The starting design is an antibody Fv that sits against a mostly helical face of a PIN domain-containing protein from Alphaproteobacteria. Every structure here, and every verdict on binding, comes from computation rather than measurement.

Target: MTPLLDTHVLVFLANHNAGRLPAPMLDAIDSAVQSPRVSVASLWEIALKVRAGKLAIDIPPPALPIYCRDMGFVTLPIASEHVLTELDLLPPTRDPFDRLLLAQAQVEGLRLMTLDRALVDHPLAWRAEA

Starting design: VH: QVQLQESGPGLVKPSETLSLTCTVSGFSISGHEWHWVRQAPGKGLEWLGVIAKLGITDYNTPFTSRLTISVDTSKNQFSLKLSSVTAADTAVYYCARGNYTNFDHWGQGTLVTVSS VL: EIVLTQSPDFQSVTPKEKVTITCRASQSIRDSLHWYQQKPDQSPKLLIKHASTLLSGIPSRFSGSGSGTDFTLTINSLEAEDAATYYCQQGFDKAVTFGQGTKLEIK

In silico complex, binder last:
Amino acid sequence: MTPLLDTHVLVFLANHNAGRLPAPMLDAIDSAVQSPRVSVASLWEIALKVRAGKLAIDIPPPALPIYCRDMGFVTLPIASEHVLTELDLLPPTRDPFDRLLLAQAQVEGLRLMTLDRALVDHPLAWRAEA
Amino acid sequence: QVQLQESGPGLVKPSETLSLTCTVSGFSISGHEWHWVRQAPGKGLEWLGVIAKLGITDYNTPFTSRLTISVDTSKNQFSLKLSSVTAADTAVYYCARGNYTNFDHWGQGTLVTVSS
Amino acid sequence: EIVLTQSPDFQSVTPKEKVTITCRASQSIRDSLHWYQQKPDQSPKLLIKHASTLLSGIPSRFSGSGSGTDFTLTINSLEAEDAATYYCQQGFDKAVTFGQGTKLEIK
């Protein structure tokens, strides 16, 4: 399944902190048959957190789409279906960004690549094939 | 096939600037991260710094005041400048391609001697 | 700064024997540990990434293991061409560091 990068995965990559990602995630990103997806929702979350002083990122938010292109990632727009779809299984968190990313994964046939302990066991979470 | 080749003067006088260029062939430079690593004669490997995507640089702490890494995408090259050199900067200098956390391609290395 | 300490610094080895080289990190680096071979007058060559993943084209006599702080490179049946210096390298931190190296010579 094609990975949809959770926001913090993109942030680790953008901040030259790839060592914080498990090797199976790095291998999957590097060898993906279909290019990993980055949601516009994640770009918006980053922009909000940077403006609020809650996130430091080496790449200015307006340059993130260029960074994603250079990484070989595909930017996923937010469509009406993504925001209107009911999840088959709700996550334990009420974070609207997490819920939107899961809805996009459900609609687009993707798997959410995440380190969030609340999400790693979700059926739509990406898992390494061991 | 990715190939990296260092070029530049093999002899530099103390207090002057060491300047090296790495020419990359077989791959576009703009899509990757590029590193400089050096090795003093008979010694181990020392990471100097990286130029990452969008020209973002990060330098090893001892070199932050003396080191500049830059890229020229039109020539598919990236460069090292190390100012105020001393004999301690005598080393073989390698350019390398980063693959997230490791270095999967290396140049052949070039010896730079700092001597009066 | 993450310090990597290799052992031994130097080893003289008989062909066909098993060689074990260790690398110890000053803090947990999970599996972000890589091994390089450097033959005399050559540049380093990546052998093993992420502690245990052998790169394509590297002979199967090479293997790596470990996680956290303790890592091992093993050469099961040493060949003459394996005479080289071996380095571990961590990529867990932005500030990349290398071990001091282990030199292998053939008896």
């Amino acid at each position: 399944m094609t990975p949809l990068l959770d926001t913090h995965v993109l942030v680790f990559l953008a901040n030259h902190n790839a060592g914080r990602l498990p090797a199976p995630m790095l291998d999957a990103i590097d060898s993906a048959v279909q290019s990993p997806r980055v949601s516009v929702a994640s770009l918006w979350e980053i922009a909000l957190k940077v403006r609020a002083g809650k996130l430091a990122i080496d790449i200015p938010p307006p340059a993130l789409p260029i960074y994603c292109r250079d990484m070989g990632f595909v930017t996923l727009p937010i469509a009406s279906e993504h925001v209107l779809t009911e999840l088959d299984l709700l996550p334990p968190t009420r974070d609207p960004f997490d819920r939107l990313l899961l809805a996009q994964a459900q609609v687009e046939g993707l798997r959410l690549m995440t380190l969030d302990r609340a999400l790693v066991d979700h059926p739509l979470a990406w898992r390494a094939e061991a | 096939q990715v190939q990296l080749q260092e070029s530049g003067p093999g002899l530099v006088k103390p207090s002057e600037t060491l300047s090296l260029t790495c020419t990359v062939s077989g791959f576009s430079i703009s899509g990757h991260e590029w590193h400089w690593v050096r090795q003093a004669p008979g010694k181990g490997l020392e990471w100097l710094g990286v130029i990452a995507k969008l020209g973002i640089t990060d330098y090893n702490t001892p070199f932050t005041s003396r080191l500049t890494i830059s890229v020229d995408t039109s020539k598919n090259q990236f460069s090292l400048k190390l100012s105020s050199v001393t004999a301690a900067d005598t080393a073989v200098y390698y350019c390398a391609r980063g693959n997230y956390t490791n270095f999967d391609h290396w140049g052949q290395g070039t010896l730079v001697t700092v001597s009066s | 700064e993450i310090v990597l300490t290799q052992s031994p610094d130097f080893q003289s080895v008989t062909p066909k024997e098993k060689v074990t080289i260790t690398c110890r990190a000053s803090q947990s680096i999970r599996d972000s540990l890589h091994w390089y071979q450097q033959k005399p007058d050559q540049s380093p060559k990546l052998l093993i990434k992420h502690a245990s993943t052998l790169l394509s084209g590297i002979p199967s006599r090479f293997s790596g293991s470990g996680s956290g702080t303790d890592f091992t490179l093993t050469i099961n049946s040493l060949e003459a061409e394996d005479a080289a210096t071996y380095y571990c390298q961590q990529g867990f931190d932005k500030a990349v560091t290398f071990g001091q190296g282990t030199k292998l010579e053939i008896k």

H: and L: mark the binder's heavy and light chains, each numbered sequentially; unprefixed residues are the target's. H:Tyr100, in CDR-H3, lies against a largely hydrophobic patch, CDR-H2 reaches from His16 to Tyr67, and the light chain adds hydrogen bonds and salt bridges.

Consider H:A52Q + H:T101Y + L:F92D. H:Ala52 rests on His16, H:Thr101 on Ala18, and L:Phe92 on Arg20, to which its backbone hydrogen-bonds. Do the replacements raise, lower, or preserve binding? They are predicted to lower it sharply, so the starting design stays. No reliable pose emerges; the larger heavy-chain residues may crowd the interface, but no single cause can be identified.

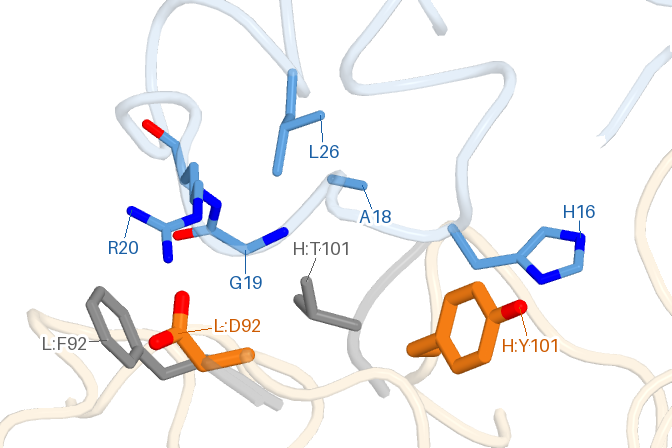
L:F92D and H:T101Y near His16, Ala18 and Arg20, with old side chains gray, new ones orange and target residues blue. The close-ups each come from a single predicted structure, whose polar contacts are dashed; the text counts only contacts that most of the models share.

H:Tyr100 touches Leu13, Ala18, Leu26, Asp30 and Met71, while L:Phe92, in CDR-L3, lies along Arg20. Does H:Y100W + L:F92Y reduce affinity? No, predicted affinity rises, and this becomes the best design so far. H:Trp100 keeps those neighbours, reaches Ile29 and hydrogen-bonds to Asp30; L:Tyr92 repeats the old contacts. Elsewhere, contacts around His16 shift and L:Lys49 loses its salt bridge to Asp27. The larger indole, with its NH donor, plausibly suits a greasy patch edged by an acid, though neither replacement is tested alone here.

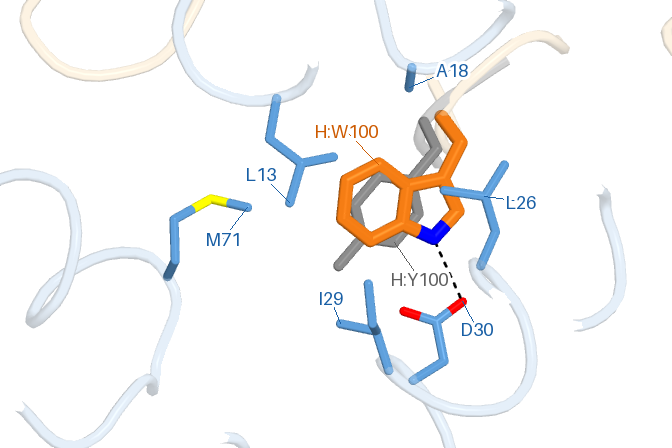
H:Y100W among Leu13, Ala18, Leu26, Ile29, Asp30 and Met71.

H:Ser30, in CDR-H1, makes no lasting contact with the target. After H:S30I, does the antibody bind more or less avidly? Apparently neither; modelled binding looks about the same, and serine stays. Isoleucine finds no partner either, probably because the position lies outside the interface.

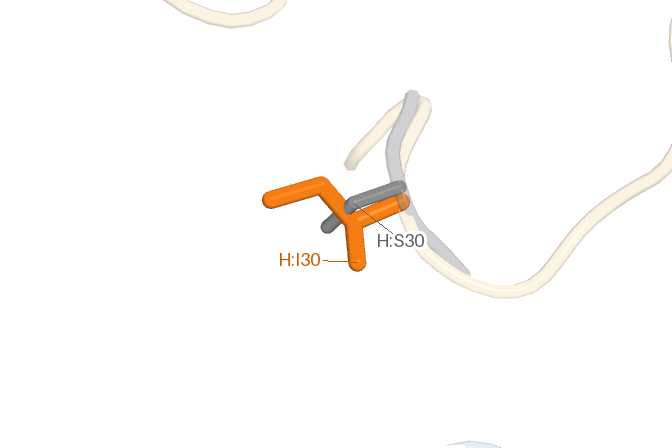
H:S30I, with no target residue near enough to draw.

Consider H:L54D + H:I56W + L:K94Q. In CDR-H2, H:Leu54 touches Ile59 and Tyr67, and H:Ile56 grazes Asp58 and Ile59. In CDR-L3, L:Lys94 contacts His16 and Asn17, hydrogen-bonds to the Asn15 backbone and pairs with Asp58. Is binding raised, lowered, or preserved? Lowered greatly, by prediction, and the variant is dropped. It cannot be placed with confidence. Putting a charge on a hydrophobic surface and removing a salt bridge could both contribute.

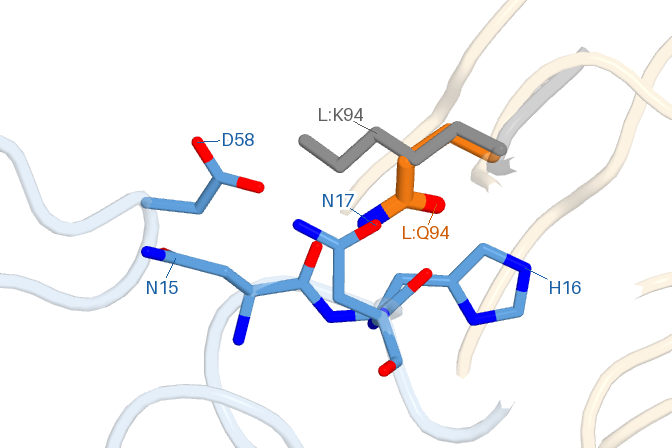
L:K94Q laid onto the earlier design's pose, beside Asn15, His16, Asn17 and Asp58.

H:Asp58, in CDR-H2, only brushes His16. Does H:D58Y reduce affinity? No, it raises computed affinity and joins the best design so far. H:Tyr58 lies against His16 and the target's own Asp58, hydrogen-bonding to the latter, while L:Lys94 leaves His16. This lone replacement earns the credit, probably because an acid near another acid gives way to a ring that fills space and donates a hydrogen bond.

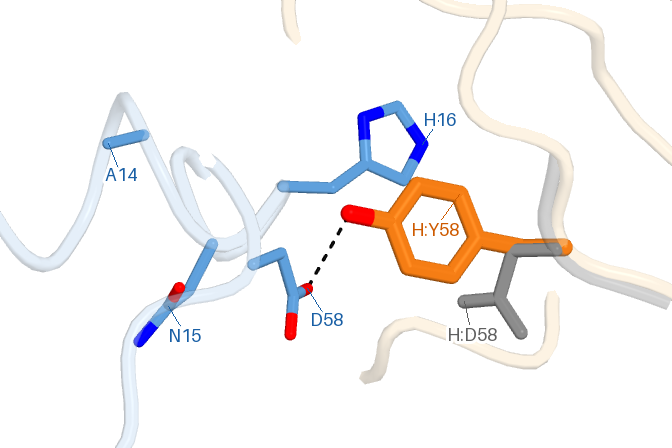
H:D58Y beside the target's Ala14, Asn15, His16 and Asp58.

H:Ala52 now skims His16, H:Leu54 meets Ile59 and Tyr67, and H:Tyr58 holds His16 and Asp58. After H:A52Y + H:L54V + H:Y58H, is binding more or less avid? Less avid, the prediction suggests, so none is kept. H:Tyr52 touches His16 and takes over the bond to Asp58, but H:His58 retains only His16 and H:Val54 loses steady contact. The shorter side chains may cost more than the new contacts repay.

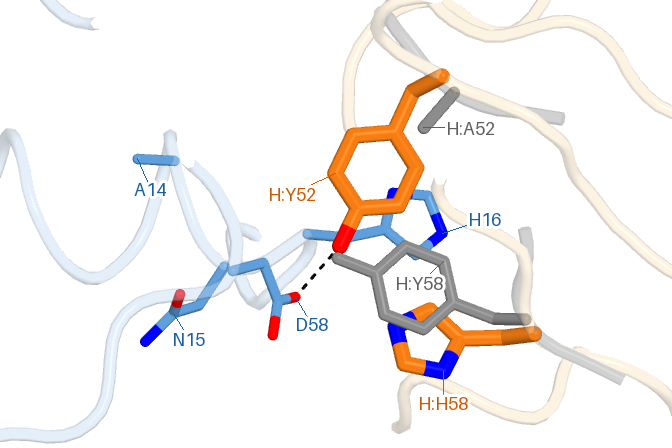
H:Y58H and H:A52Y near the target's His16 and Asp58.

Consider H:Y58D + L:D93G. H:Tyr58 engages His16 and Asp58, and L:Asp93, in CDR-L3, forms a salt bridge with Arg20. Does the pair raise, lower, or preserve binding? It lowers predicted binding steeply and is discarded. H:Asp58 scarcely reaches His16, and L:Gly93 has no stable partner. Undoing the tyrosine's gain likely explains part of the drop, and the missing salt bridge may deepen it.

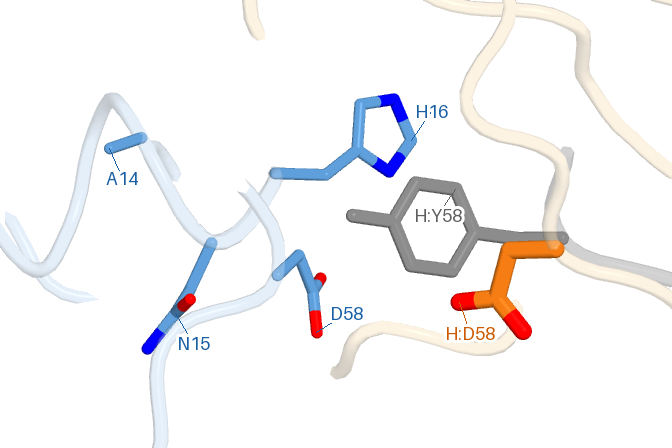
H:Y58D with the target's Asn15, His16 and Asp58.

H:Tyr58 spans His16 and Asp58, and L:Tyr92 leans on Arg20. Does H:Y58H + L:Y92F reduce affinity? Yes, modelled affinity falls, and both tyrosines stay. L:Phe92 preserves the Arg20 contacts and adds Gly19, whereas H:His58 touches His16 but misses Asp58. That lost reach is the likelier cause, although this round does not separate the two.

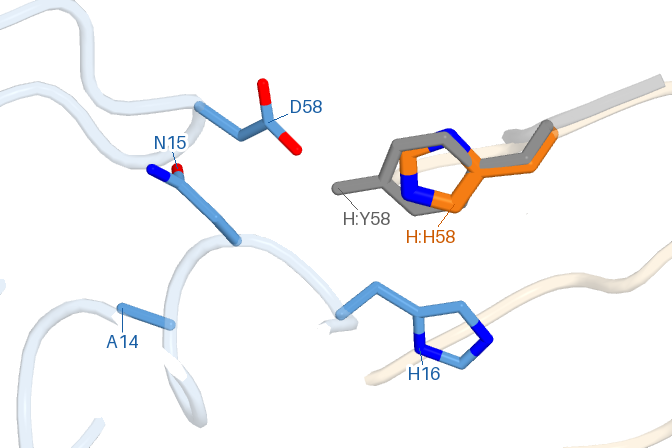
H:Y58H facing the target's His16 and Asp58.

H:Lys53, in CDR-H2, lies across Tyr67, Asp70 and Met71; H:Tyr58 bonds to Asp58; and L:Arg30, in CDR-L1, bonds to the Arg20 backbone. After H:K53P + H:Y58D + L:R30G, is binding more or less avid? Less avid, as modelled, so the best design so far stands. H:Pro53 keeps Tyr67 and Met71, L:Gly30 loses contact, and H:Asp58 touches His16 while sitting close to the target's Asp58. Charge repulsion and lost hydrogen bonds are plausible causes.

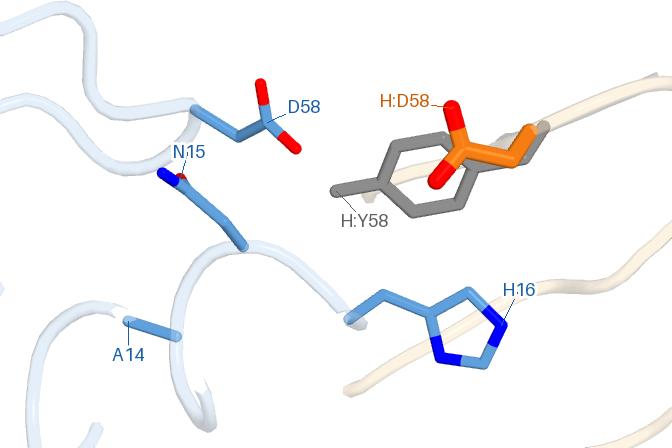
H:Y58D next to the target's Ala14, His16 and Asp58.

Consider H:K53M + L:K94T. H:Lys53 contacts Tyr67, Asp70 and Met71, while L:Lys94 engages Asn15, Asn17 and Asp58. Is binding raised, lowered, or preserved? The computed result is a large fall, and both lysines remain. No trustworthy pose is available to explain it, though each replacement removes a positive charge near a target aspartate.

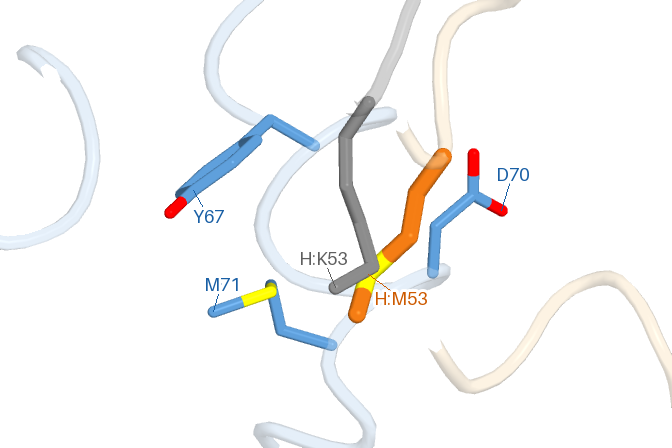
H:K53M beside Tyr67, Asp70 and Met71.

With H:Lys53 still on Tyr67, Asp70 and Met71, and H:Tyr58 on His16 and Asp58, does H:K53P + H:Y58N reduce affinity? Yes, it is expected to, and it is set aside. H:Pro53 gives up Asp70, H:Asn58 makes no persistent contact, and the salt bridge from L:Asp93 to Arg20 disappears. Asparagine seems too short to stand in for tyrosine, though the proline's share is unresolved.

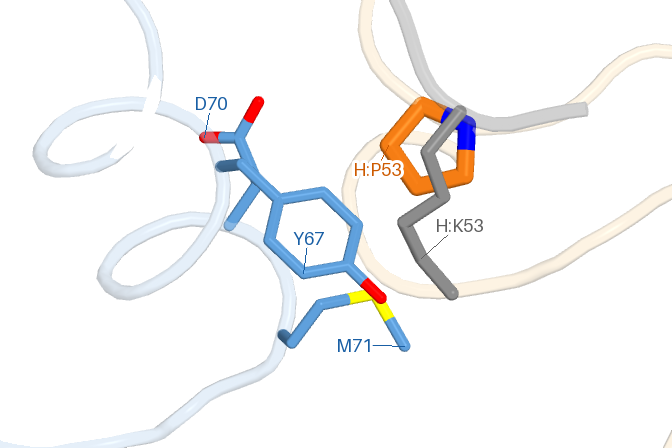
H:K53P near Tyr67, Asp70 and Met71.

Hydrogen bonds link H:Glu33, in CDR-H1, to His16, H:Tyr58 to Asp58, and L:Arg30 to the Arg20 backbone. After H:E33R + H:Y58R + L:R30S, is binding more or less avid? Far less avid, the computation suggests, and nothing carries forward. The pose is too uncertain to read; two long, positive side chains around His16 may crowd and repel each other.

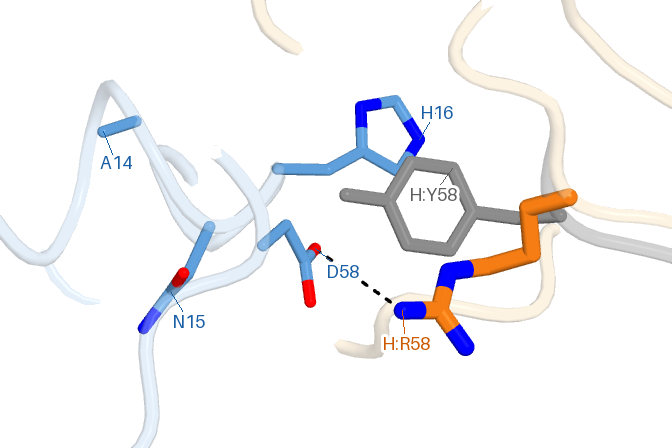
H:Y58R with the target's Asn15, His16 and Asp58.

Consider H:K53P + H:N99R + H:T101V. H:Lys53 covers Tyr67, Asp70 and Met71; in CDR-H3, H:Asn99 just reaches Asp30 and H:Thr101 rests on Ala18. Do these raise, lower, or preserve binding? They raise predicted binding, and all enter the best design so far. H:Arg99 forms a salt bridge with Asp30, H:Pro53 keeps only Tyr67, and H:Val101 grazes His16. Elsewhere, L:Ser32 gains a hydrogen bond to the Gly19 backbone, while H:Glu33 trades its bond to His16 for simple packing. The new charge pair is a likely contributor, but it is not isolated.

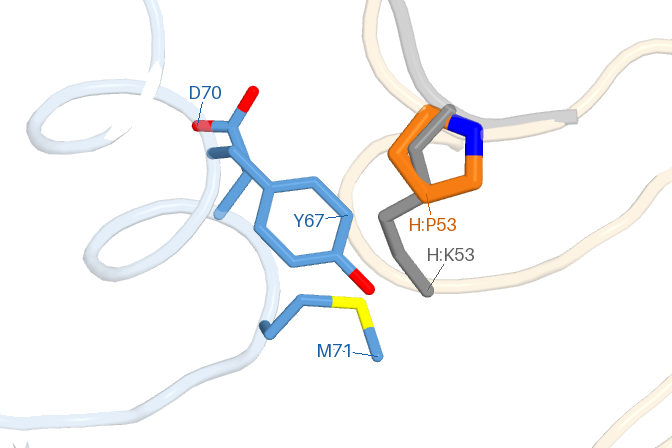
H:K53P alongside Tyr67, Asp70 and Met71.

H:Val101 lightly touches His16, and L:Asp31, in CDR-L1, sits on Ala23 and hydrogen-bonds to its backbone. Does H:V101Y + L:D31E reduce affinity? Yes, predicted affinity drops, and neither is adopted. H:Tyr101 settles on His16, but L:Glu31 only brushes Pro22 and Ala23, H:Val50 leaves His16, and L:Tyr92 loses its backbone bond to Arg20. The larger side chains may disturb a close fit.

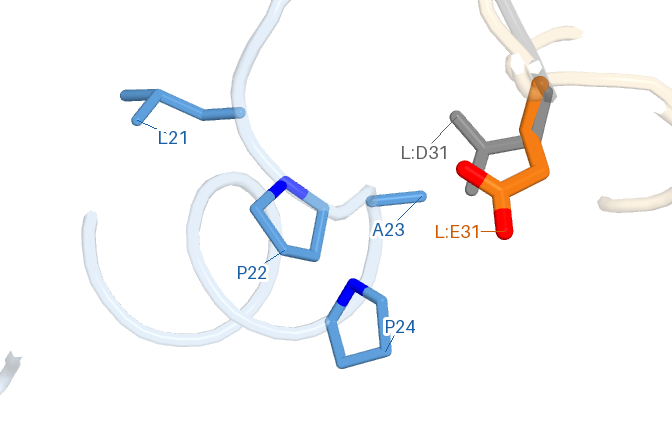
L:D31E beside Leu21, Pro22, Ala23 and Pro24.

The best design overall carries H:K53P + H:D58Y + H:N99R + H:Y100W + H:T101V + L:F92Y. It is predicted to bind far better than the start, with a confidently modelled interface.

Final design: VH: QVQLQESGPGLVKPSETLSLTCTVSGFSISGHEWHWVRQAPGKGLEWLGVIAPLGITYYNTPFTSRLTISVDTSKNQFSLKLSSVTAADTAVYYCARGRWVNFDHWGQGTLVTVSS VL: EIVLTQSPDFQSVTPKEKVTITCRASQSIRDSLHWYQQKPDQSPKLLIKHASTLLSGIPSRFSGSGSGTDFTLTINSLEAEDAATYYCQQGYDKAVTFGQGTKLEIK

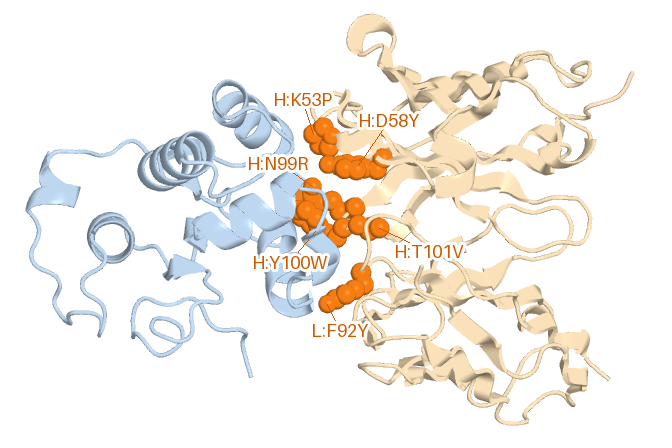
The final complex, target pale blue and binder pale orange, with side chains that differ from the start as orange spheres.

Against this target, the predictions favor two aromatic anchors that also donate hydrogen bonds. H:Trp100 covers the patch around Leu13, Leu26, Ile29 and Met71 while bonding to Asp30. H:Tyr58, the only gain shown by a lone replacement, lies on His16 and bonds to Asp58. Around them, the favored design matches charges: H:Arg99 with Asp30, L:Asp93 with Arg20, and L:Lys94 with Asp58. It also keeps hydrophobic H:Leu54 on Tyr67, aromatic L:Tyr92 on Arg20, and polar L:Arg30, L:Asp31 and L:Ser32 on the target's backbone.

The predictions argue against an acid or a smaller side chain in place of H:Tyr58. Less certainly, since these replacements came in groups, they disfavor shortening or charging H:Leu54, removing the CDR-L3 salt bridges, lengthening L:Asp31, and putting tyrosine where H:Val101 sits.